Scientist: The target is mitochondrial rRNA methyltransferase 2 from Osteoglossocephalai.

Target sequence: MWMFSLQRRYLHSSLCLMKKLKGKTPAEQRWLRRQLKDPYVKASQVQNFRCRSAFKLLEIDDKFRLLQPGYTVVDCGAAPGAWSQVAVQRVNSDVTDPELPRGMVVGIDLLNIPPLDGAHFLSSCDVTDPATHAKLLELLPHGKAHVILSDMAPNASGFREMDHEKLITMCLSLIDLAEKILQPQGSLLCKYWDGILAHKLQETLSSVFSSVRTLKPDSSRKDSAERYFLARMYRRPIK

Starting binder: NESDEDRKRRYKEYKKEMKELDKAHKRKIEEVEAQGDGPASEQRKMQLHLENALQFIALVNKYFLQ

Predicted structure:
């Protein structure tokens, strides 16, 4: 059942691509394929990811191009490493393509993160802890990152308001991290759950980023309260 | 161990303090804006937003995270 749904989905995507390529020269087709990404390549990559959350980052990055060869990326709440797998591929941190700039991926989690070629993992580390920030500053090239990613979620308590408030404060703490390690013009992508404090998070992000968008990936379950803020063009506060 | 009624009361108290913090923050922003526009004003507003975020984290911890 799931295999047939996935296969049907990819056939539909291939038909969409063929429609967009209609009437174009070979050079235009090559350019368009680079822009749209080959859906069969995505399907193969999906089968190798550690969990399905990788689809969410793939979808967001396909649209917004947050991750580029040569970028340094910090992945907060990285365990088991699915978003780090996507980041390694997109920034070329394992040098799969030696002609592209080599990037760097650092994943952080309170949990153990199984090793991944092309990534550095800070297991058993709290991303809100100044000691973790110090380790990051030593590890990152020039102490800076181009992108901060967060798919963090607290353990569900069963009380929606408490879970929302807790996740919002975790996201707000990432702004403190950004002040230490995010380069000017850098980006932050964080998961949140909608609720009464969502406007506070958006307001705070908007104060230090020039662009803040709310995203609901198609690969998220449709009845989920899960959403993402994509914040771009970081403006470092002047001290 | 906390009853549903106790949780609702705690949440109501939290919302009251949250609204007071938000009001105070908006007033501080308006005061900065009344003093003019420019790089100094933008820097001051950025600092106020960051300070307000810390106040909200502390408020949530007081009521929900211990």
């Amino acid at each position: 059942m799931w295999m047939f749904s996935l296969q049907r989905r990819y056939l539909h995507s291939s038909l969409c691509l063929m429609k967009k390529l209609k009437g174009k020269t070979p050079a235009e087709q090559r350019w368009l394929r680079r822009q749209l990404k080959d859906p069969y390549v995505k399907a193969s990559q999906v089968q190798n990811f550690r969990c399905r959350s990788a689809f969410k980052l793939l979808e967001i990055d396909d649209k917004f191009r947050l991750l580029q060869p040569g970028y340094t990326v910090v992945d907060c709440g990285a365990a088991p490493g699915a978003w780090s797998q996507v980041a390694v591929q997109r920034v070329n941190s394992d040098v799969t393509d030696p002609e592209l700039p080599r990037g760097m991926v650092v994943g952080i989690d309170l949990l153990n993160i199984p090793p991944l070629d092309g990534a550095h993992f800070l297991s058993s580390c709290d991303v809100t802890d100044p000691a973790t920030h110090a380790k990051l500053l030593e590890l990152l090239p020039h102490g800076k990152a181009h992108v901060i990613l967060s798919d963090m979620a607290p353990n569900a308590s069963g009380f929606r308001e408490m879970d929302h408030e807790k996740l919002i404060t975790m996201c707000l703490s990432l702004i403190d991290l950004a002040e230490k390690i995010l380069q000017p013009q850098g980006s932050l992508l964080c998961k949140y759950w909608d609720g009464i404090l969502a406007h506070k998070l958006q307001e705070t992000l908007s104060s230090v980023f020039s662009s803040v968008r709310t995203l609901k990936p198609d690969s998220s379950r449709k009845d989920s309260a899960e959403r993402y803020f994509l914040a771009r063009m970081y403006r470092r506060p002047i001290k | 161990n906390e009853s549903d009624e106790d949780r609702k009361r705690r949440y109501k108290e939290y919302k009251k303090e949250m609204k007071e913090l938000d009001k105070a923050h908006k007033r501080k922003i308006e005061e900065v804006e009344a003093q003019g526009d420019g790089p100094a004003s933008e820097q001051r507003k950025m600092q106020l937003h960051l300070e307000n975020a810390l106040q909200f984290i502390a408020l949530v911890n007081k009521y929900f995270l211990q």

All structures and binding changes here are computed rather than measured.

The first trial is Y11->K/Y14->D/F56->L. Binder Y11 touches target E161, Y14 hydrogen-bonds to target E165, and F56 rests against target L197 and K200. What happens?

Colleague: Predicted binding is much weaker, with no reliable placement of the binder. Aspartate near E165 might be repelled, but the three mutations cannot be judged separately. The starting design remains the parent.

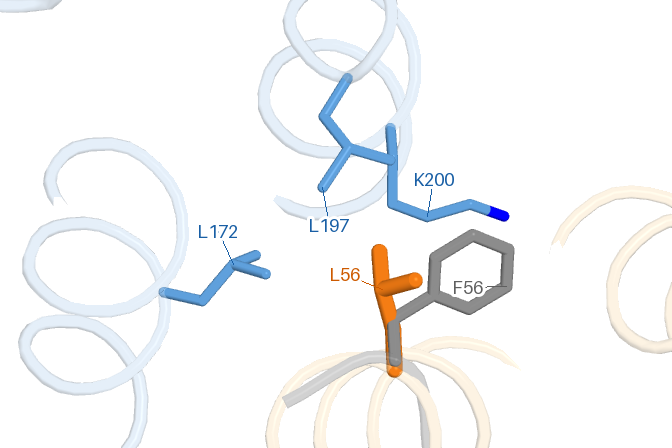
F56->L overlaid on the parent's pose, with the old side chain gray, the new one orange, and target L172, L197 and K200 blue. The close-ups each come from a single predicted structure, whose polar contacts are dashed; a bond that most other predictions lack is treated as absent in the text.

Scientist: What about L65->F, at a binder loop position without steady target contact?

Colleague: Predicted binding is essentially unchanged, so the parent stays. The ring reaches target K166, apparently to little effect.

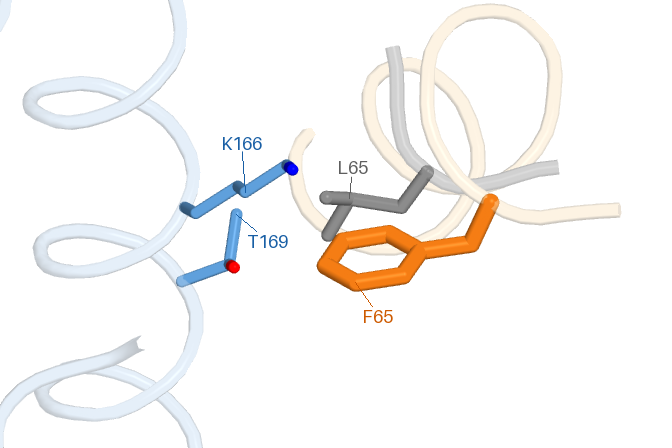
L65->F beside target K166 and T169.

Scientist: Next is Q43->M/V60->L/F64->M, in the binder's second helix. On the target, Q43 hydrogen-bonds to the I238 backbone, V60 touches E165 and T169, and F64 touches M162 and E165.

Colleague: The calculation strongly disfavors it and leaves the binding geometry uncertain. Losing glutamine's hydrogen bond or crowding position 60 could contribute.

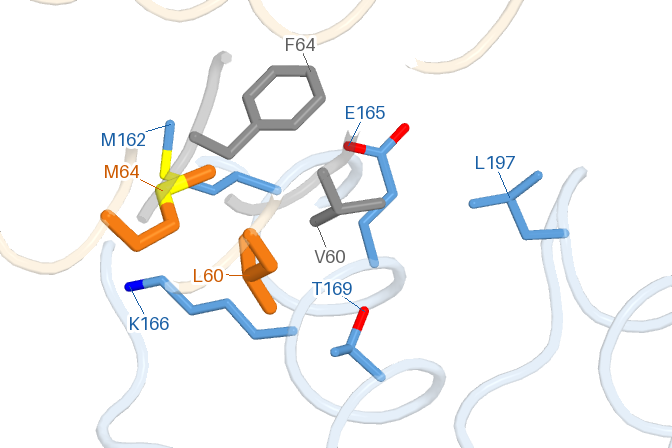
V60->L/F64->M near target M162, E165 and T169.

Scientist: And L50->Y/I57->V? Binder L50 meets target V208, while I57 lies against target T169 and L172.

Colleague: That comes out far behind in the prediction, without a dependable pose. Enlarging one hydrophobic side chain while shortening another may spoil the helix's fit.

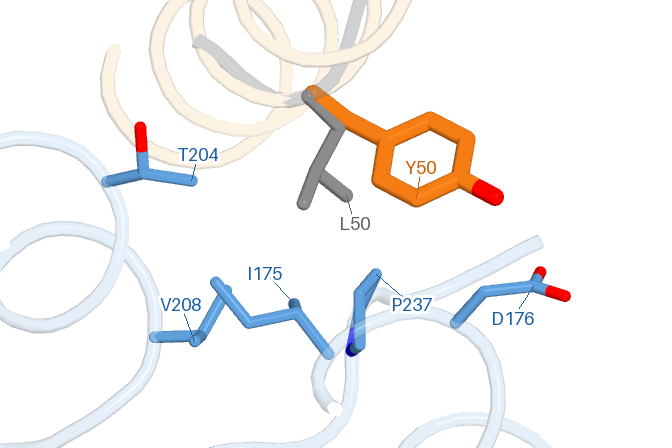
L50->Y overlaid on the parent's pose, near target D176, V208 and P237.

Scientist: How does Q43->Y/F64->H/L65->W fare? It replaces the binder residues touching target I238, M162 and E165, plus the free loop leucine.

Colleague: It is expected to reduce affinity. Y43 meets target P237 and K239, and W65 reaches target M162, but H64 has no steady partner. The new contacts may not repay the lost hydrogen bond and F64's packing.

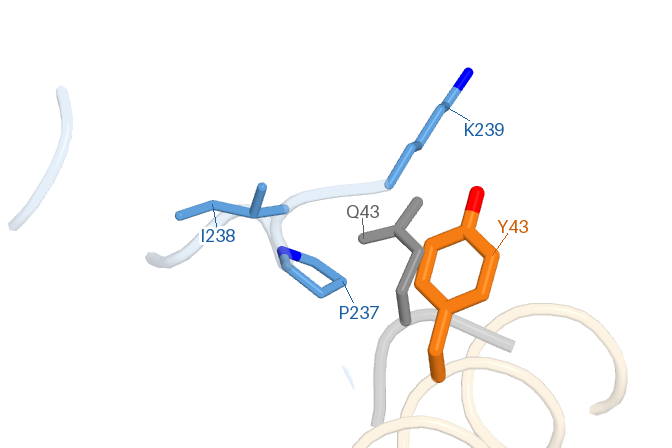
Q43->Y with target P237, I238 and K239.

Scientist: Consider Y14->N/Q43->V/F56->I. Binder Y14 and Q43 hydrogen-bond to target E165 and I238, and F56 contacts target L197 and K200.

Colleague: The modelled interaction gets much weaker, and no trustworthy arrangement emerges. Asparagine may be too short to reach E165, and valine's side chain cannot hydrogen-bond.

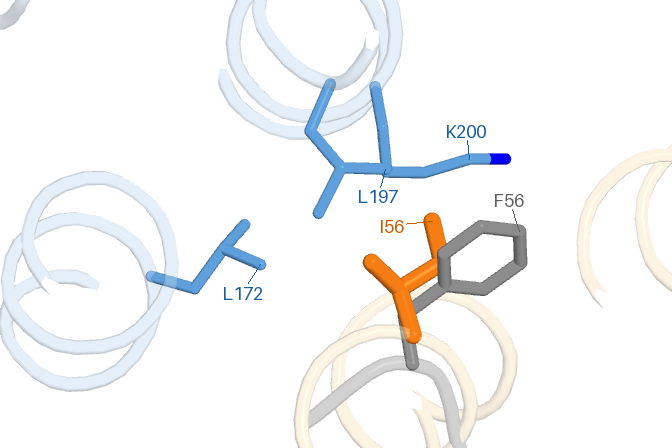
F56->I overlaid on the parent's pose, near target L172, L197 and K200.

Scientist: What does H49->E do alone? The histidine sits against target E203 and S207.

Colleague: It is expected to reduce affinity sharply. The pose is uncertain, but repulsion between the new glutamate and E203 is a plausible cause.

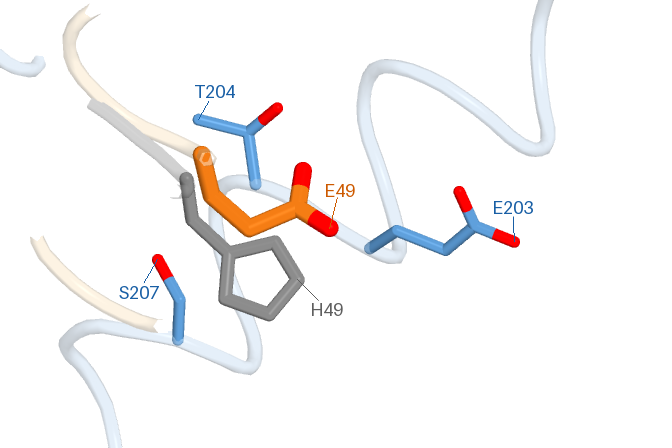
H49->E beside target E203, T204 and S207.

Scientist: And F56->P, replacing the ring against target L197 and K200?

Colleague: Predicted binding is far weaker, with no clear docking position. Proline lacks the backbone hydrogen that a helix uses for bonding, so it probably distorts the second helix.

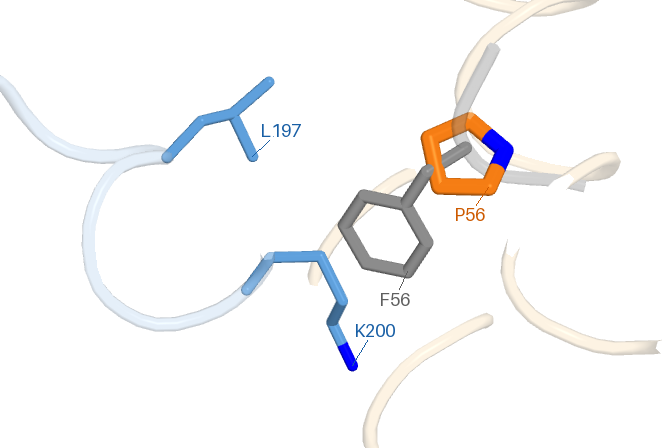
F56->P overlaid on the parent's pose, near target L197 and K200.

Scientist: Take Y11->F/N52->H. Binder Y11 touches target E161, and N52 hydrogen-bonds to target K200.

Colleague: This pair is heavily disfavored by the calculation, and its contacts cannot be read reliably. Either the missing tyrosine hydroxyl or a poorer partner for K200 could matter.

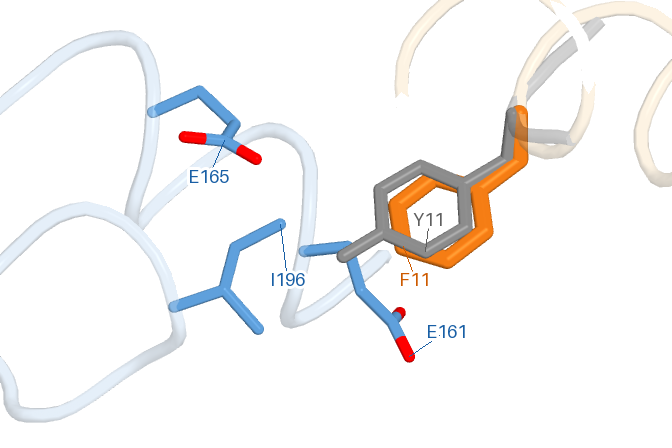
Y11->F overlaid on the parent's pose, near target E161, E165 and I196.

Scientist: What about K15->E/A53->G? Binder K15 leans on target I196, and A53 on target L172 and T204.

Colleague: It falls far behind in the prediction, with its placement unresolved. Glycine removes a packing methyl and tends to loosen helices, while glutamate may be unwelcome near the target's acidic residues.

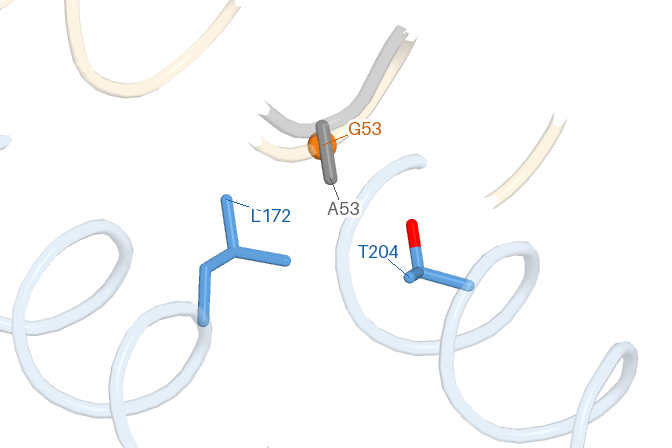
A53->G overlaid on the parent's pose, near target L172 and T204.

Scientist: Then Y11->G/N52->G/F56->H, where the old residues contact target E161, K200 and L197?

Colleague: The modelled interaction weakens greatly, and no credible pose results. Glycines could destabilize both helices, and histidine makes a hydrophobic contact more polar.

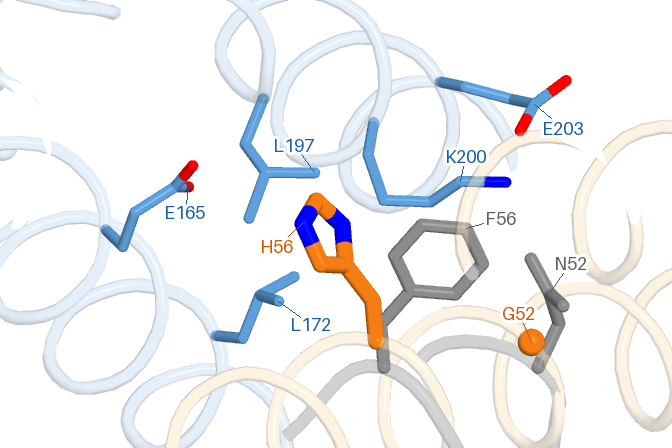
N52->G/F56->H overlaid on the parent's pose, near target L172, L197 and K200.

Scientist: Next is L54->H/F64->L. Binder L54 has no steady partner, and F64 lies on target M162 and E165.

Colleague: This is expected to enhance affinity, and it becomes the parent. H54 hydrogen-bonds to target D176, while L64 keeps the M162 contact. Elsewhere, binder Y11 gains target F159 and binder H49 loses target E203. Giving the aspartate a polar partner may help, though neither mutation is tested alone.

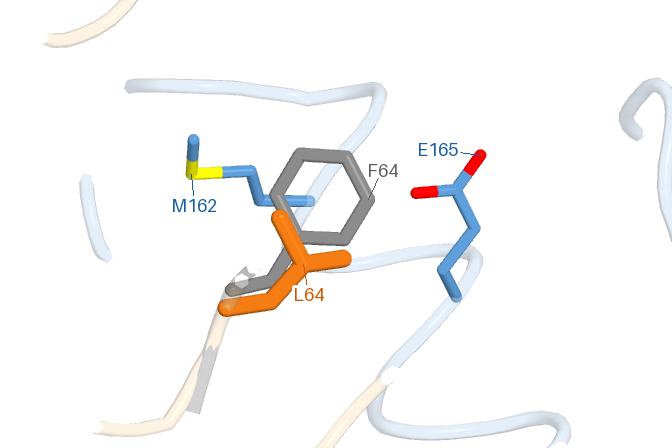
F64->L beside target M162 and E165.

Scientist: In this parent, F56 touches target K200. What does F56->L do by itself?

Colleague: It comes out ahead in the prediction and is carried forward. L56 nestles against target T169 and L197, although binder Y11 loses F159. Leucine seems to fit this patch better than the ring. The first trial included the same mutation, so that loss probably reflects its companions or the different parent.

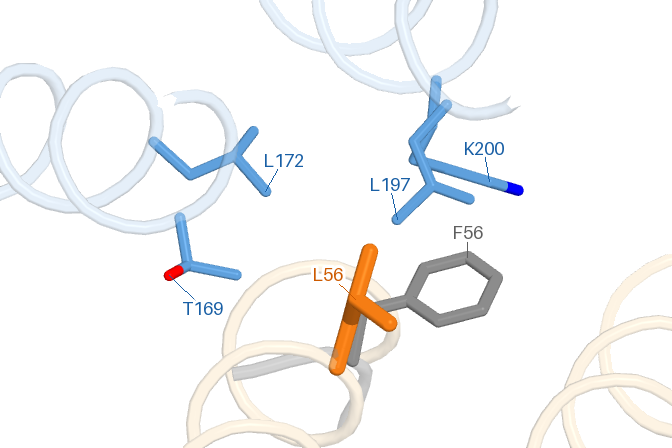
F56->L among target T169, L172, L197 and K200.

Scientist: How about L50->V/I57->L/L65->K? On the target, L50 now touches V208 and P237, I57 spans T169, L172 and S173, and L65 reaches K166.

Colleague: Predicted binding is much weaker. V50 only grazes its partners, L57 retains just S173, and K65 has no lasting contact. Binder M46 also leaves target S207 and V208. The eroded packing probably outweighs gains elsewhere, including a salt bridge from binder K15 to target E165.

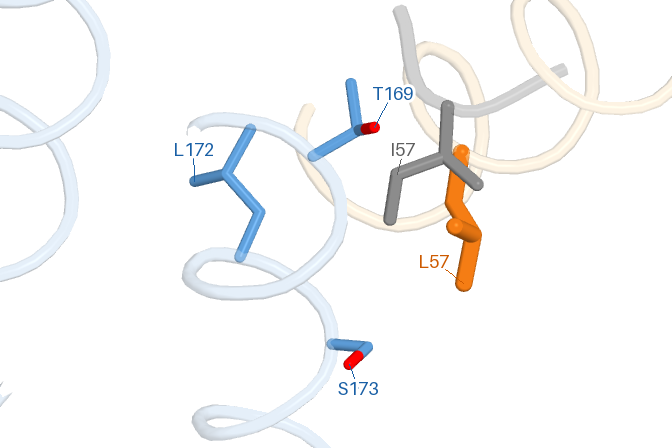
I57->L with target T169, L172 and S173.

Scientist: And Y11->R/K15->R/L56->A? Binder Y11 now touches target M162 and hydrogen-bonds to E165, K15 brushes target E165 and I196, and L56 contacts target T169 and L197.

Colleague: The calculation strongly disfavors it. Both arginines form salt bridges with target E161, and R11 also with E165, while A56 touches target K200. However, the binder shifts, its R7 leaves target F159 and M162, and its Y14 loses the hydrogen bond to E165. Added charge pairs apparently cannot replace the original fit.

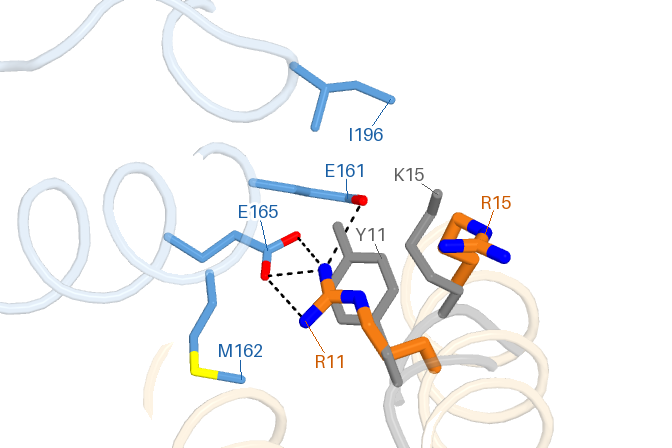
Y11->R/K15->R near target E161, M162, E165 and I196.

Scientist: What of R9->K/N52->D/L65->F? Binder R9 has no steady target contact, N52 hydrogen-bonds to target K200, and L65 touches target K166.

Colleague: The modelled interaction gets stronger, making this the parent. D52 forms a salt bridge with K200, F65 covers target K166 and M170, and K9 still has no partner. Binder K15 also pairs with target E165. The charge pairing and wider packing could both help, but none of these mutations is isolated here, and L65->F alone made little difference earlier.

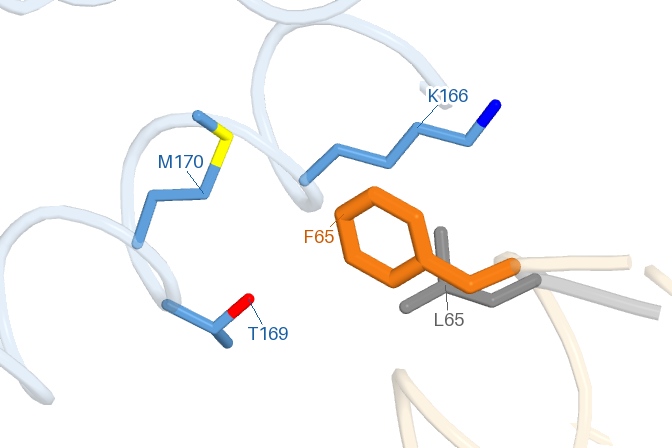
L65->F beside target K166, T169 and M170.

Scientist: And R7->H/L56->K? Binder R7 rests on target F159 and M162, and L56 on target T169 and L197.

Colleague: It is expected to reduce affinity greatly. H7 keeps both contacts, but K56 sits beside the like-charged target K200, and binder M18, A53 and I57 each lose packing. Repulsion and the loss of leucine's hydrophobic fit are likely contributors.

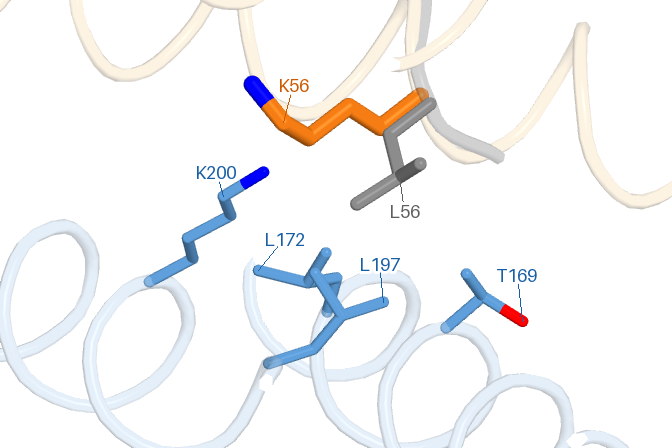
L56->K among target T169, L172, L197 and K200.

Scientist: Which design is best overall?

Colleague: The one carrying R9->K/N52->D/L54->H/F56->L/F64->L/L65->F, whose predicted binding is far stronger than the starting binder's.

Its sequence: NESDEDRKKRYKEYKKEMKELDKAHKRKIEEVEAQGDGPASEQRKMQLHLEDAHQLIALVNKYLFQ

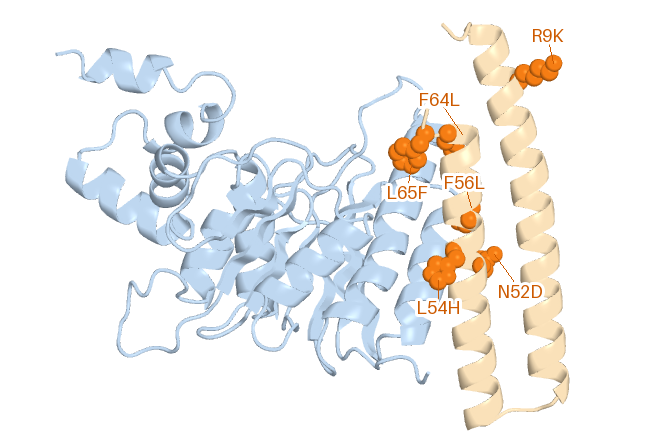
The final complex, with the target pale blue, the binder pale orange, and side chains differing from the start as orange spheres.

Scientist: So what does this target want from a binder?

Colleague: The predictions favor a hydrophobic face along the binder's second helix. M46 and L50 cover the area around target V208 and P237, while A53, L56, I57 and V60 fit the patch around target T169, L172 and L197. Binder L64 and F65 extend that face to target M162, K166 and M170. From the first helix, R7 lies on target F159 and M162, and M18 on target L197.

Around that core, they favor matched polar partners: binder Y11, Y14 and K15 for target E165, acidic D22 and D52 for target K200, and hydrogen-bonding H54 for target D176.

The clearest things to avoid are glutamate at binder position 49 and proline at 56, each disfavored alone. Combined mutations also suggest avoiding glycine in the helices, lysine at 56, replacing the tyrosines at 11 and 14, and trading close packing for extra salt bridges.